# Side-chain swaps in a minibinder against a putative SnoaL-like enzyme

The target is a bacterial putative SnoaL-like aldol condensation-catalyzing enzyme.

Target sequence: MKKAGFTFSFILLFAFNSFSQDQKAMLFSKDPQLAKNKKLVYDFWREVLEGGHLDLASKYLLPTYIQHNPNVPTGRQGFIDFFSKFAKPRVISATIKENLISIVAEGDLVVLSFKEEHPDPKAPGKKYTTTSFDMLRIENNKIAEHWDSALKE

Starting binder: MRDLDELSKEEVEKIFEEIIKEARKIEDPEEAFKYFIDELKRRLKLSEEDEKIFREFKIRLKFSPRLGYDLDDVFEGLLEALIERVEE

Modelled complex:
Amino acid sequence: MKKAGFTFSFILLFAFNSFSQDQKAMLFSKDPQLAKNKKLVYDFWREVLEGGHLDLASKYLLPTYIQHNPNVPTGRQGFIDFFSKFAKPRVISATIKENLISIVAEGDLVVLSFKEEHPDPKAPGKKYTTTSFDMLRIENNKIAEHWDSALKE
Amino acid sequence: MRDLDELSKEEVEKIFEEIIKEARKIEDPEEAFKYFIDELKRRLKLSEEDEKIFREFKIRLKFSPRLGYDLDDVFEGLLEALIERVEE
């Protein structure tokens, strides 16, 4: 049984390294502006959203930032105010910790997609999977606008 | 049933702690939050402003996995919001 445990450790180590390089590959684009746009959004996700550093919001969001999620206030200050009661600054990870599937960019838009797993309310002990999407518009090298598929609560 | 507005800060905190202790036994964070809100409504008379606060925190709970905070952070924030409203 030592061999099986040792094999699992090596598999996990290889998967982690491959996952990190996969995100780097996602940031590539032949168009330098599109690569820059993807990196801006990627860094916003790591630093502000996952890292909880709301003091960095002005580095990434325009003051006039437009939020289309019907449950979240619009504007950069609206974003800061909405999350300020919960955000806890954390060490910023080198990669996005959410299960990122892809980042694509075209024109002034960037789209991220994520795999999500949730407890299945109809099958205790089991999970189901779904996909979430976020679209962001870039203006003047900052995030100007955000969409997702949330329904009003 | 007592009105939330008539309770001291200490009484509200004690009620929260009692309900949170049971809510933590529920594995699904959204179910745990629903249990907490339902139990609070069963014990206390709540205002429409309180219901608005609950809705806002339910929305924030949906962001907790992404934003690196947990259900306990949501409960703490909710307690602070309700106490602030009562003390105004």
């Amino acid at each position: 049984m030592k061999k099986a445990g040792f094999t699992f450790s090596f598999i996990l180590l290889f998967a982690f390294n491959s996952f990190s390089q996969d995100q780097k590959a996602m940031l590539f684009s032949k168009d330098p502006q599109l690569a820059k746009n993807k990196k801006l959004v990627y860094d916003f996700w790591r630093e502000v959203l996952e890292g909880g550093h709301l003091d960095l919001a002005s580095k990434y969001l325009l003051p006039t930032y437009i939020q289309h999620n019907p449950n979240v206030p619009t504007g950069r200050q609206g974003f800061i105010d909405f999350f300020s009661k919960f955000a806890k600054p954390r060490v910023i990870s080198a990669t996005i910790k959410e299960n990122l599937i892809s980042i694509v960019a075209e024109g002034d838009l960037v789209v991220l997609s994520f795999k999500e797993e949730h407890p299945d309310p109809k099958a205790p002990g089991k999970k189901y999977t779904t996909t979430s999407f976020d679209m962001l518009r870039i203006e003047n090298n900052k995030i100007a606008e955000h969409w997702d598929s949330a329904l009003k609560e | 049933m007592r009105d939330l507005d008539e309770l001291s800060k200490e009484e509200v905190e004690k009620i929260f702690e009692e309900i949170i202790k049971e809510a933590r036994k529920i594995e699904d964070p959204e179910e745990a939050f629903k249990y907490f809100i339902d139990e609070l409504k069963r014990r206390l008379k709540l205002s429409e402003e309180d219901e608005k606060i609950f809705r806002e925190f339910k929305i924030r709970l949906k962001f907790s996995p992404r934003l690196g905070y947990d259900l306990d952070d949501v409960f703490e924030g909710l307690l602070e919001a309700l106490i602030e409203r009562v003390e105004e």

All structures here are computed, so every effect on binding is a prediction rather than a measurement.

## G68N

With G68N, the complex is likely no different in strength from the starting one. In this binder loop, Asn68 keeps glycine's backbone hydrogen bond to the target's Arg90 and adds a contact with its Glu50, to no evident benefit. Gly68 stays.

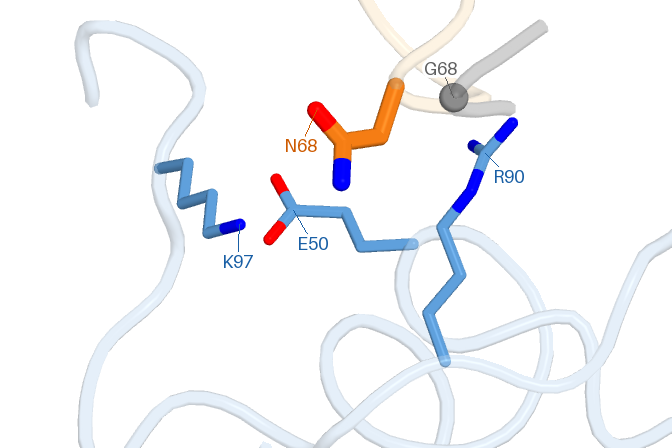
G68N near target Glu50, Arg90 and Lys97, with the old side chain gray, the new one orange and target residues blue. In every panel, a dashed line is a polar contact in that particular model; the discussion ignores those that don't recur across predictions.

## R60I

For R60I, the predicted binding verdict is strongly favorable. In binder helix 3, Arg60 lies against the target's Phe82 and Phe86 and hydrogen-bonds to the Phe82 backbone. Ile60 gives up that bond, keeps both rings and adds target Lys85. Binder Glu56 gains a salt bridge to Lys85, and binder Ser64 meets Phe86. A compact hydrophobic side chain probably suits this aromatic patch better than a long, charged one. This mutant becomes the best design so far.

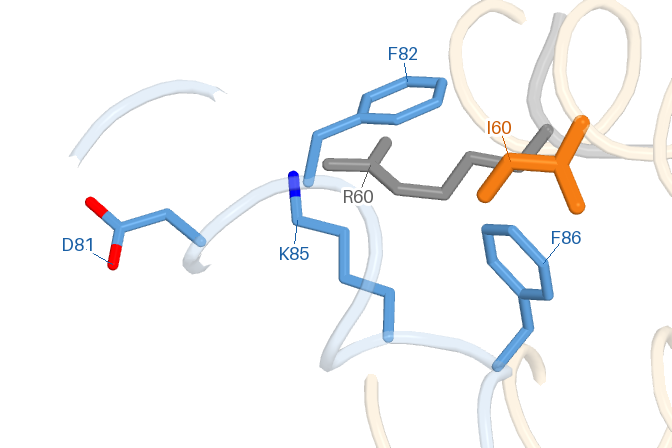
R60I with target Asp81, Phe82, Lys85 and Phe86.

## E56L + F63I + L67R + Y69D

The computed call on E56L + F63I + L67R + Y69D: much worse. The mutant has no reliable placement on the target, so its contacts are unknown. The swaps remove the bridge to target Lys85 and put charges where the binder covered target Leu49, Phe83 and Phe86. That may be costly, but no single swap can be blamed, and none is kept.

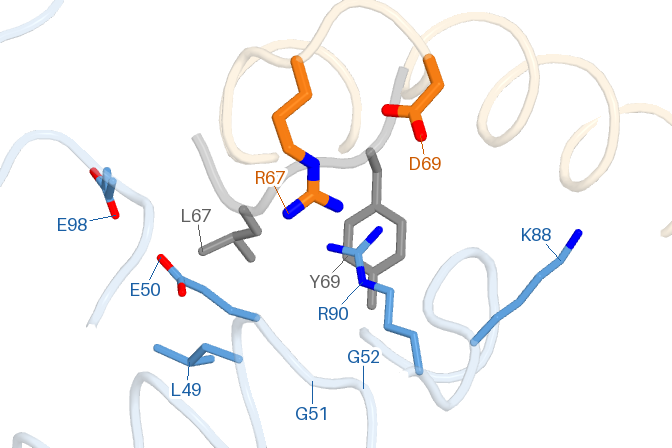
L67R and Y69D, overlaid on the earlier design's pose, near target Leu49, Glu50, Lys88 and Arg90.

## F57Y

The binder bearing F57Y likely forms a far looser complex than the best design so far. Phe57, in helix 3, only grazes the target's Lys85, whereas Tyr57 rests on its Phe86. The binder repositions, and its Ser64 loses Phe86 while its Arg66 loses a salt bridge to target Glu116. The added hydroxyl may disturb how the helix sits. Phe57 stays.

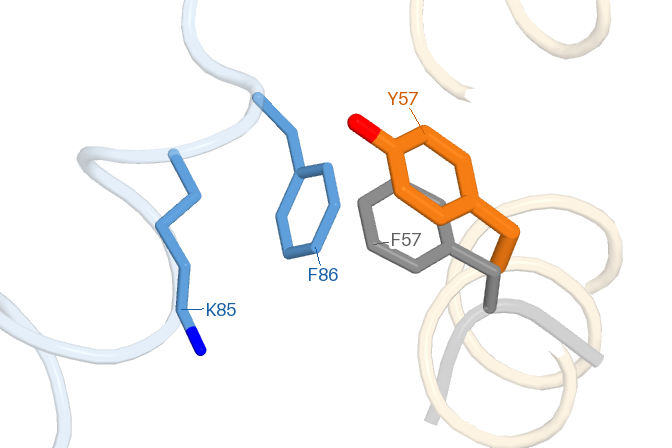
F57Y beside target Lys85 and Phe86.

## I60M + K62Y + R66V + E76Y

Looking at I60M + K62Y + R66V + E76Y, the modeled verdict is strongly unfavorable. Binder Met60 holds only Phe86 of isoleucine's target partners. The other swaps erase salt bridges: binder Lys62 to target Glu153, Arg66 to target Glu98, Glu116 and Asp134, and Glu76 to target Lys88. The binder moves, and new contacts, such as its Val66 with target Trp45 and Leu49, apparently cannot compensate. All four are dropped.

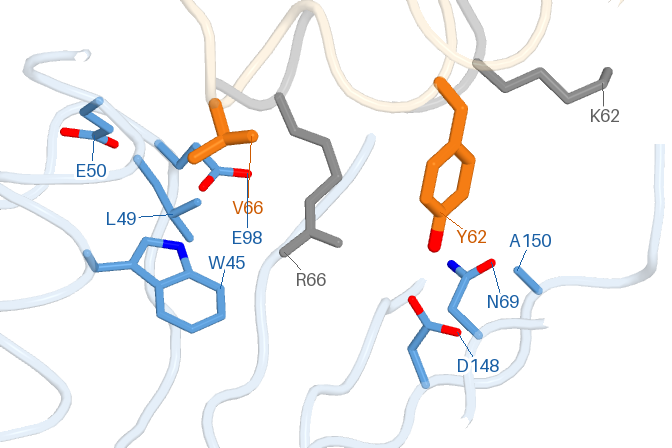
R66V and K62Y amid target Trp45, Leu49, Glu98 and Ala150.

## D73W

D73W draws a predicted call of much worse. Asp73, in binder helix 4, only brushes the target's Lys88. Trp73 lies against both Lys88 and Phe86, but binder Glu76 loses its bridge to Lys88 and binder Ser64 loses Phe86. The large ring may disrupt more than it adds, and Asp73 stays.

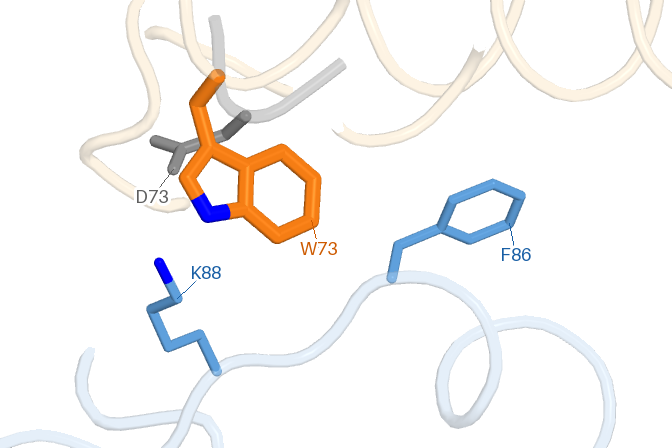
D73W next to target Phe86 and Lys88.

## R66M

With R66M, the complex is expected to be far looser than with the best design so far. From binder helix 3, Arg66 pairs with the target's acidic cluster of Glu98, Glu116 and Asp134. Met66 touches target Trp45, Leu49 and Glu98 but forms no salt bridges. This single swap suggests that positive charge matters more here than hydrophobic contact. Arg66 stays.

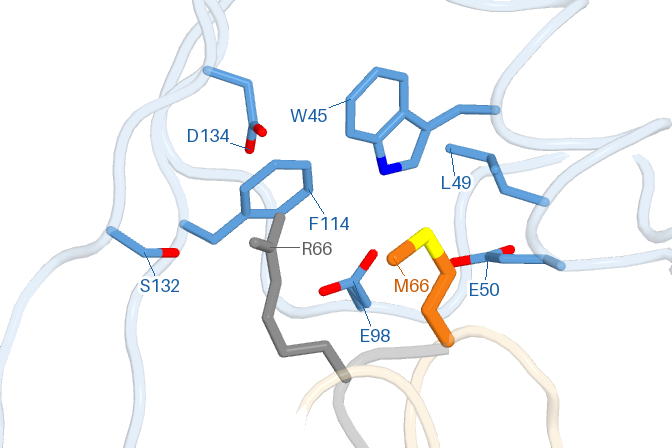
R66M among target Trp45, Leu49, Glu98 and Asp134.

## K58T + I60V + F63Y + Y69F

The computed verdict on K58T + I60V + F63Y + Y69F is strongly unfavorable. Binder Thr58, like lysine, hardly reaches the target, and Val60 loses target Lys85. Binder Tyr63 leaves target Phe82 and Phe83 to hydrogen-bond with the target's Asn69 and Asp148. Binder Phe69 keeps target Phe86 but loses Ala87, Arg90 and a hydrogen bond to the Lys88 backbone. The binder also resettles, so the causes cannot be separated. Nothing is kept.

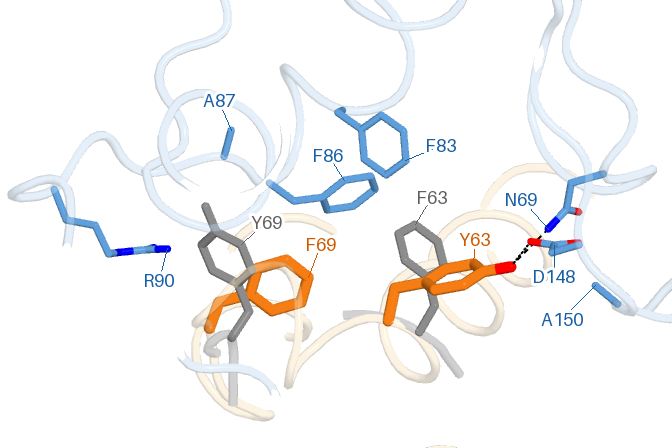
Y69F and F63Y with target Asn69, Phe83, Phe86 and Asp148.

## E56G

The predicted call on E56G: much worse. Glu56, in binder helix 3, lies along the target's Lys85 and forms a salt bridge with it. Gly56 merely skims target Phe82 and Phe86. Both the lost charge pair and glycine's tendency to loosen helices could contribute. Glu56 stays.

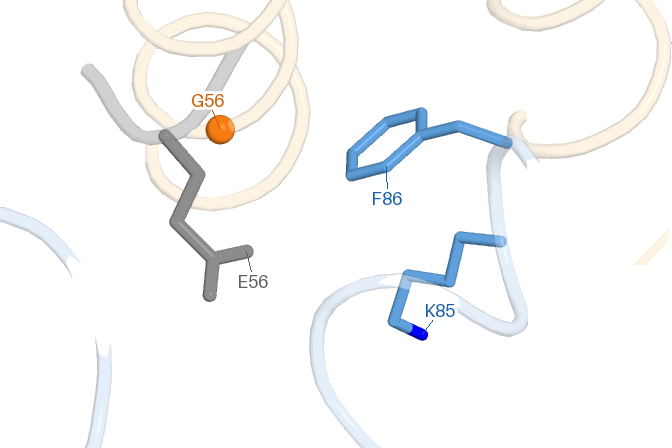
E56G near target Lys85 and Phe86.

## K62N + F63N + S64P + R66Y

The mutant bearing K62N + F63N + S64P + R66Y likely binds far more loosely than the best design so far. Binder Asn62 trades the bridge to target Glu153 for a hydrogen bond, Asn63 leaves target Phe82 and Phe83, and Pro64 leaves target Phe86. Binder Tyr66 abandons the acidic cluster for target Leu49, Val72 and Phe83. Proline may also distort helix 3, and the binder docks differently. The set is dropped.

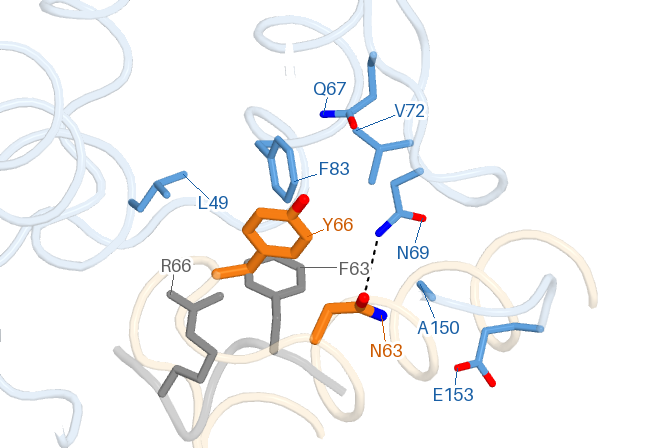
R66Y and F63N, with the old binder overlaid on the new pose, near target Leu49, Asn69, Val72 and Phe83.

## I60Y

Looking at I60Y, the predicted verdict is unfavorable. Binder Tyr60 keeps the target's Phe82, Lys85 and Phe86 and hydrogen-bonds to the Phe82 backbone, as arginine did. However, binder Ser64 loses Phe86, and binder Arg66 loses target Glu116. A compact fit seems more valuable here than that hydrogen bond, so Ile60 stays.

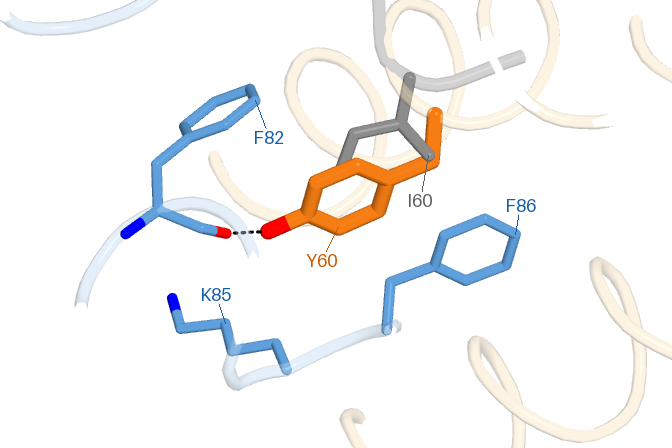
I60Y against target Phe82, Lys85 and Phe86.

## F57H

For F57H, the modeled call is much worse. Like tyrosine at this binder position, His57 settles on the target's Phe86, while binder Ser64 loses that ring and binder Glu56 loses its close fit against target Lys85. Both polar rings seem to upset their neighbors, so Phe57 stays despite its light contact.

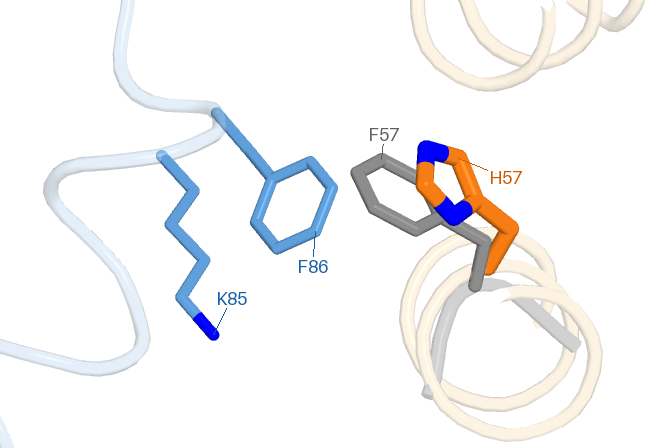
F57H beside target Lys85 and Phe86.

## K62V

K62V likely gives a far looser complex than the best design so far. Val62, in binder helix 3, still touches the target's Glu153 but cannot form lysine's salt bridge. Binder Lys58 bridges to Glu153 instead, apparently without making up the loss. Lysine's reach, charge or greater helix preference may matter, and Lys62 stays.

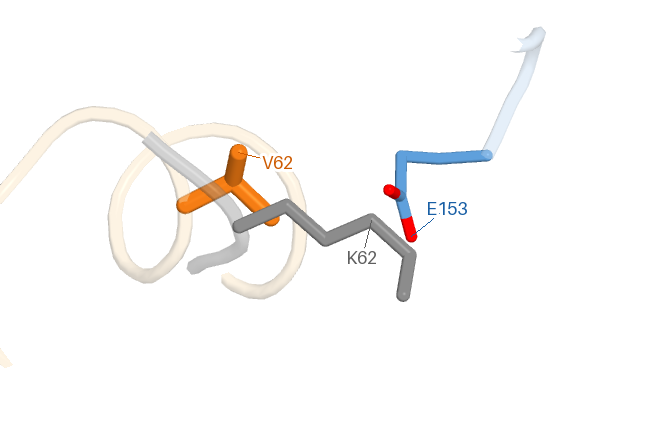
K62V facing target Glu153.

## F63I

For F63I alone, the computed binding verdict is favorable. In binder helix 3, Phe63 contacts the target's Phe82 and Phe83, while Ile63 contacts only Phe82. The contacts do not explain the gain, though a smaller hydrophobic side chain may fit more easily. This swap was also in the mutant that had no reliable placement, showing how a combination can hide a useful change. R60I + F63I is now the best design so far.

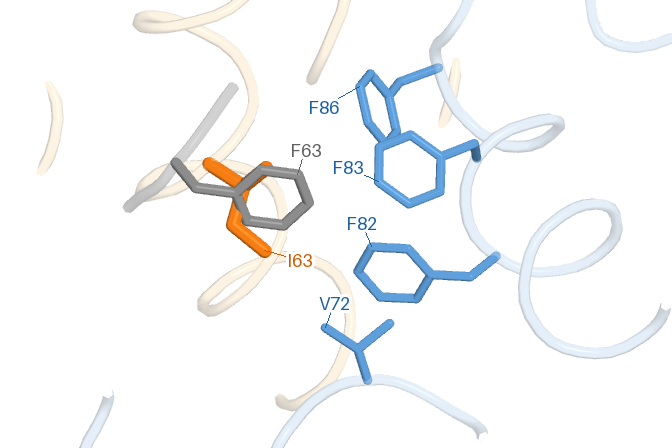
F63I with target Val72, Phe82, Phe83 and Phe86.

## D73W with Ile63 in place

The predicted call on D73W in this background: much worse. Binder Asp73 has no stable target partner, whereas Trp73 leans on the target's Lys88 and hydrogen-bonds to its Phe86 backbone. These added contacts do not explain the decline, but tryptophan fares poorly in both backgrounds. Asp73 stays.

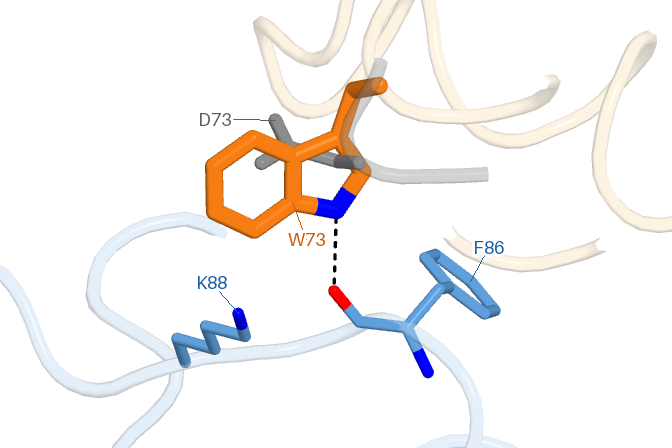
D73W in the Ile63 background, near target Phe86 and Lys88.

## R55K

With R55K, the complex is likely about as tight as with the best design so far. Neither side chain at this position in binder helix 3 holds a lasting target contact, and the charge is unchanged. The swap is not carried forward.

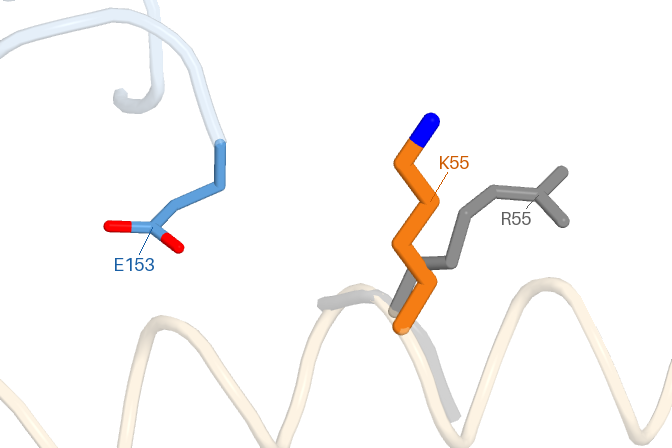
R55K shown with target Glu153.

## F57W + I60Q + R66M + Y69L

Looking at F57W + I60Q + R66M + Y69L, the modeled verdict is strongly unfavorable. Binder Trp57 moves onto target Phe86, Gln60 loses target Lys85, Met66 forfeits the acidic cluster, and Leu69 loses target Ala87 and Arg90. The binder changes position, pulling its Ile59 and Ile63 off target Phe82. R66M was predicted to be harmful alone, but its share here is unknown. None is kept.

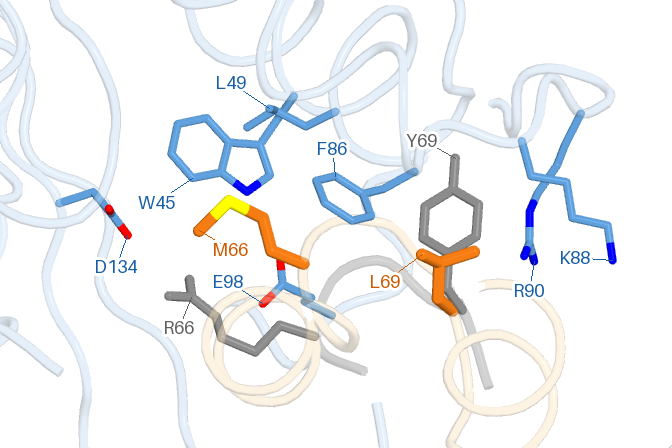
R66M and Y69L among target Trp45, Leu49, Phe86 and Lys88.

## R55K + L67F + F75Y + E88Q

The computed call on R55K + L67F + F75Y + E88Q: better. Binder positions 55, 75 and 88 make no lasting target contact before or after. In helix 3, Phe67 keeps leucine's contacts with the target's Leu49 and Phe83 and the backbone hydrogen bond to its Arg90, and adds target Glu50. Binder Arg66 gains target Phe114 but loses the Glu116 bridge. The broader ring is a plausible contributor, although L67F is never tested alone. All four swaps are kept.

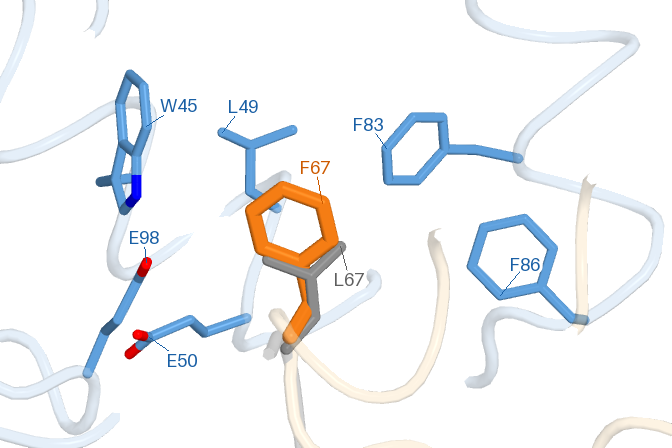
L67F amid target Leu49, Glu50, Phe83 and Phe86.

## The resulting design

The best design overall carries R55K + R60I + F63I + L67F + F75Y + E88Q. It is predicted to bind far better than the starting binder, with a confidently modeled interface.

Final binder: MRDLDELSKEEVEKIFEEIIKEARKIEDPEEAFKYFIDELKRRLKLSEEDEKIFKEFKIILKISPRFGYDLDDVYEGLLEALIERVEQ

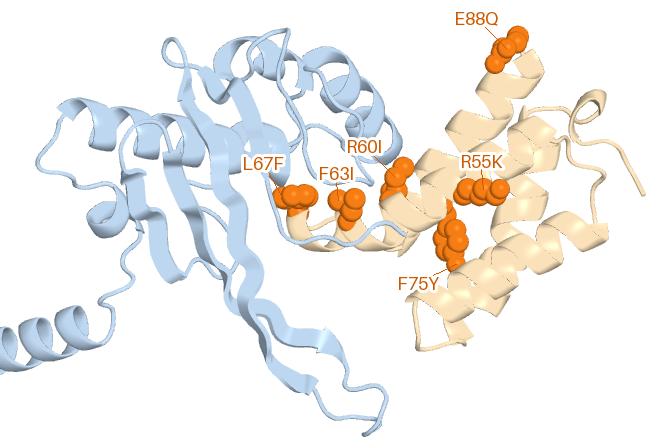
The final complex, with the target pale blue, the binder pale orange and side chains that differ from the start as orange spheres.

## What this target wants from a binder

The predictions favor a helix that covers the target's Phe82, Phe83 and Phe86 with well-fitted hydrophobic side chains. Isoleucine is preferred at binder positions 60 and 63, alongside the unchanged Ile59. Phenylalanine suits position 57 and, with less certainty, position 67. Binder Ser64 and Tyr69 both rest on target Phe86, and the backbone at binder positions 67 and 68 hydrogen-bonds to target Arg90.

Around that patch, the models favor complementary charges: binder Glu56 for target Lys85, Arg66 for the target's Glu98 and Asp134, and Lys62 beside target Glu153. Binder Glu76 also pairs with target Lys88, though it is never changed alone.

The predictions argue against neutral replacements at binder positions 56, 62 and 66, polar rings at 57, arginine or tyrosine at 60, and tryptophan at 73. Extra contacts are a poor guide by themselves, since several mutants gain them while their predicted binding weakens.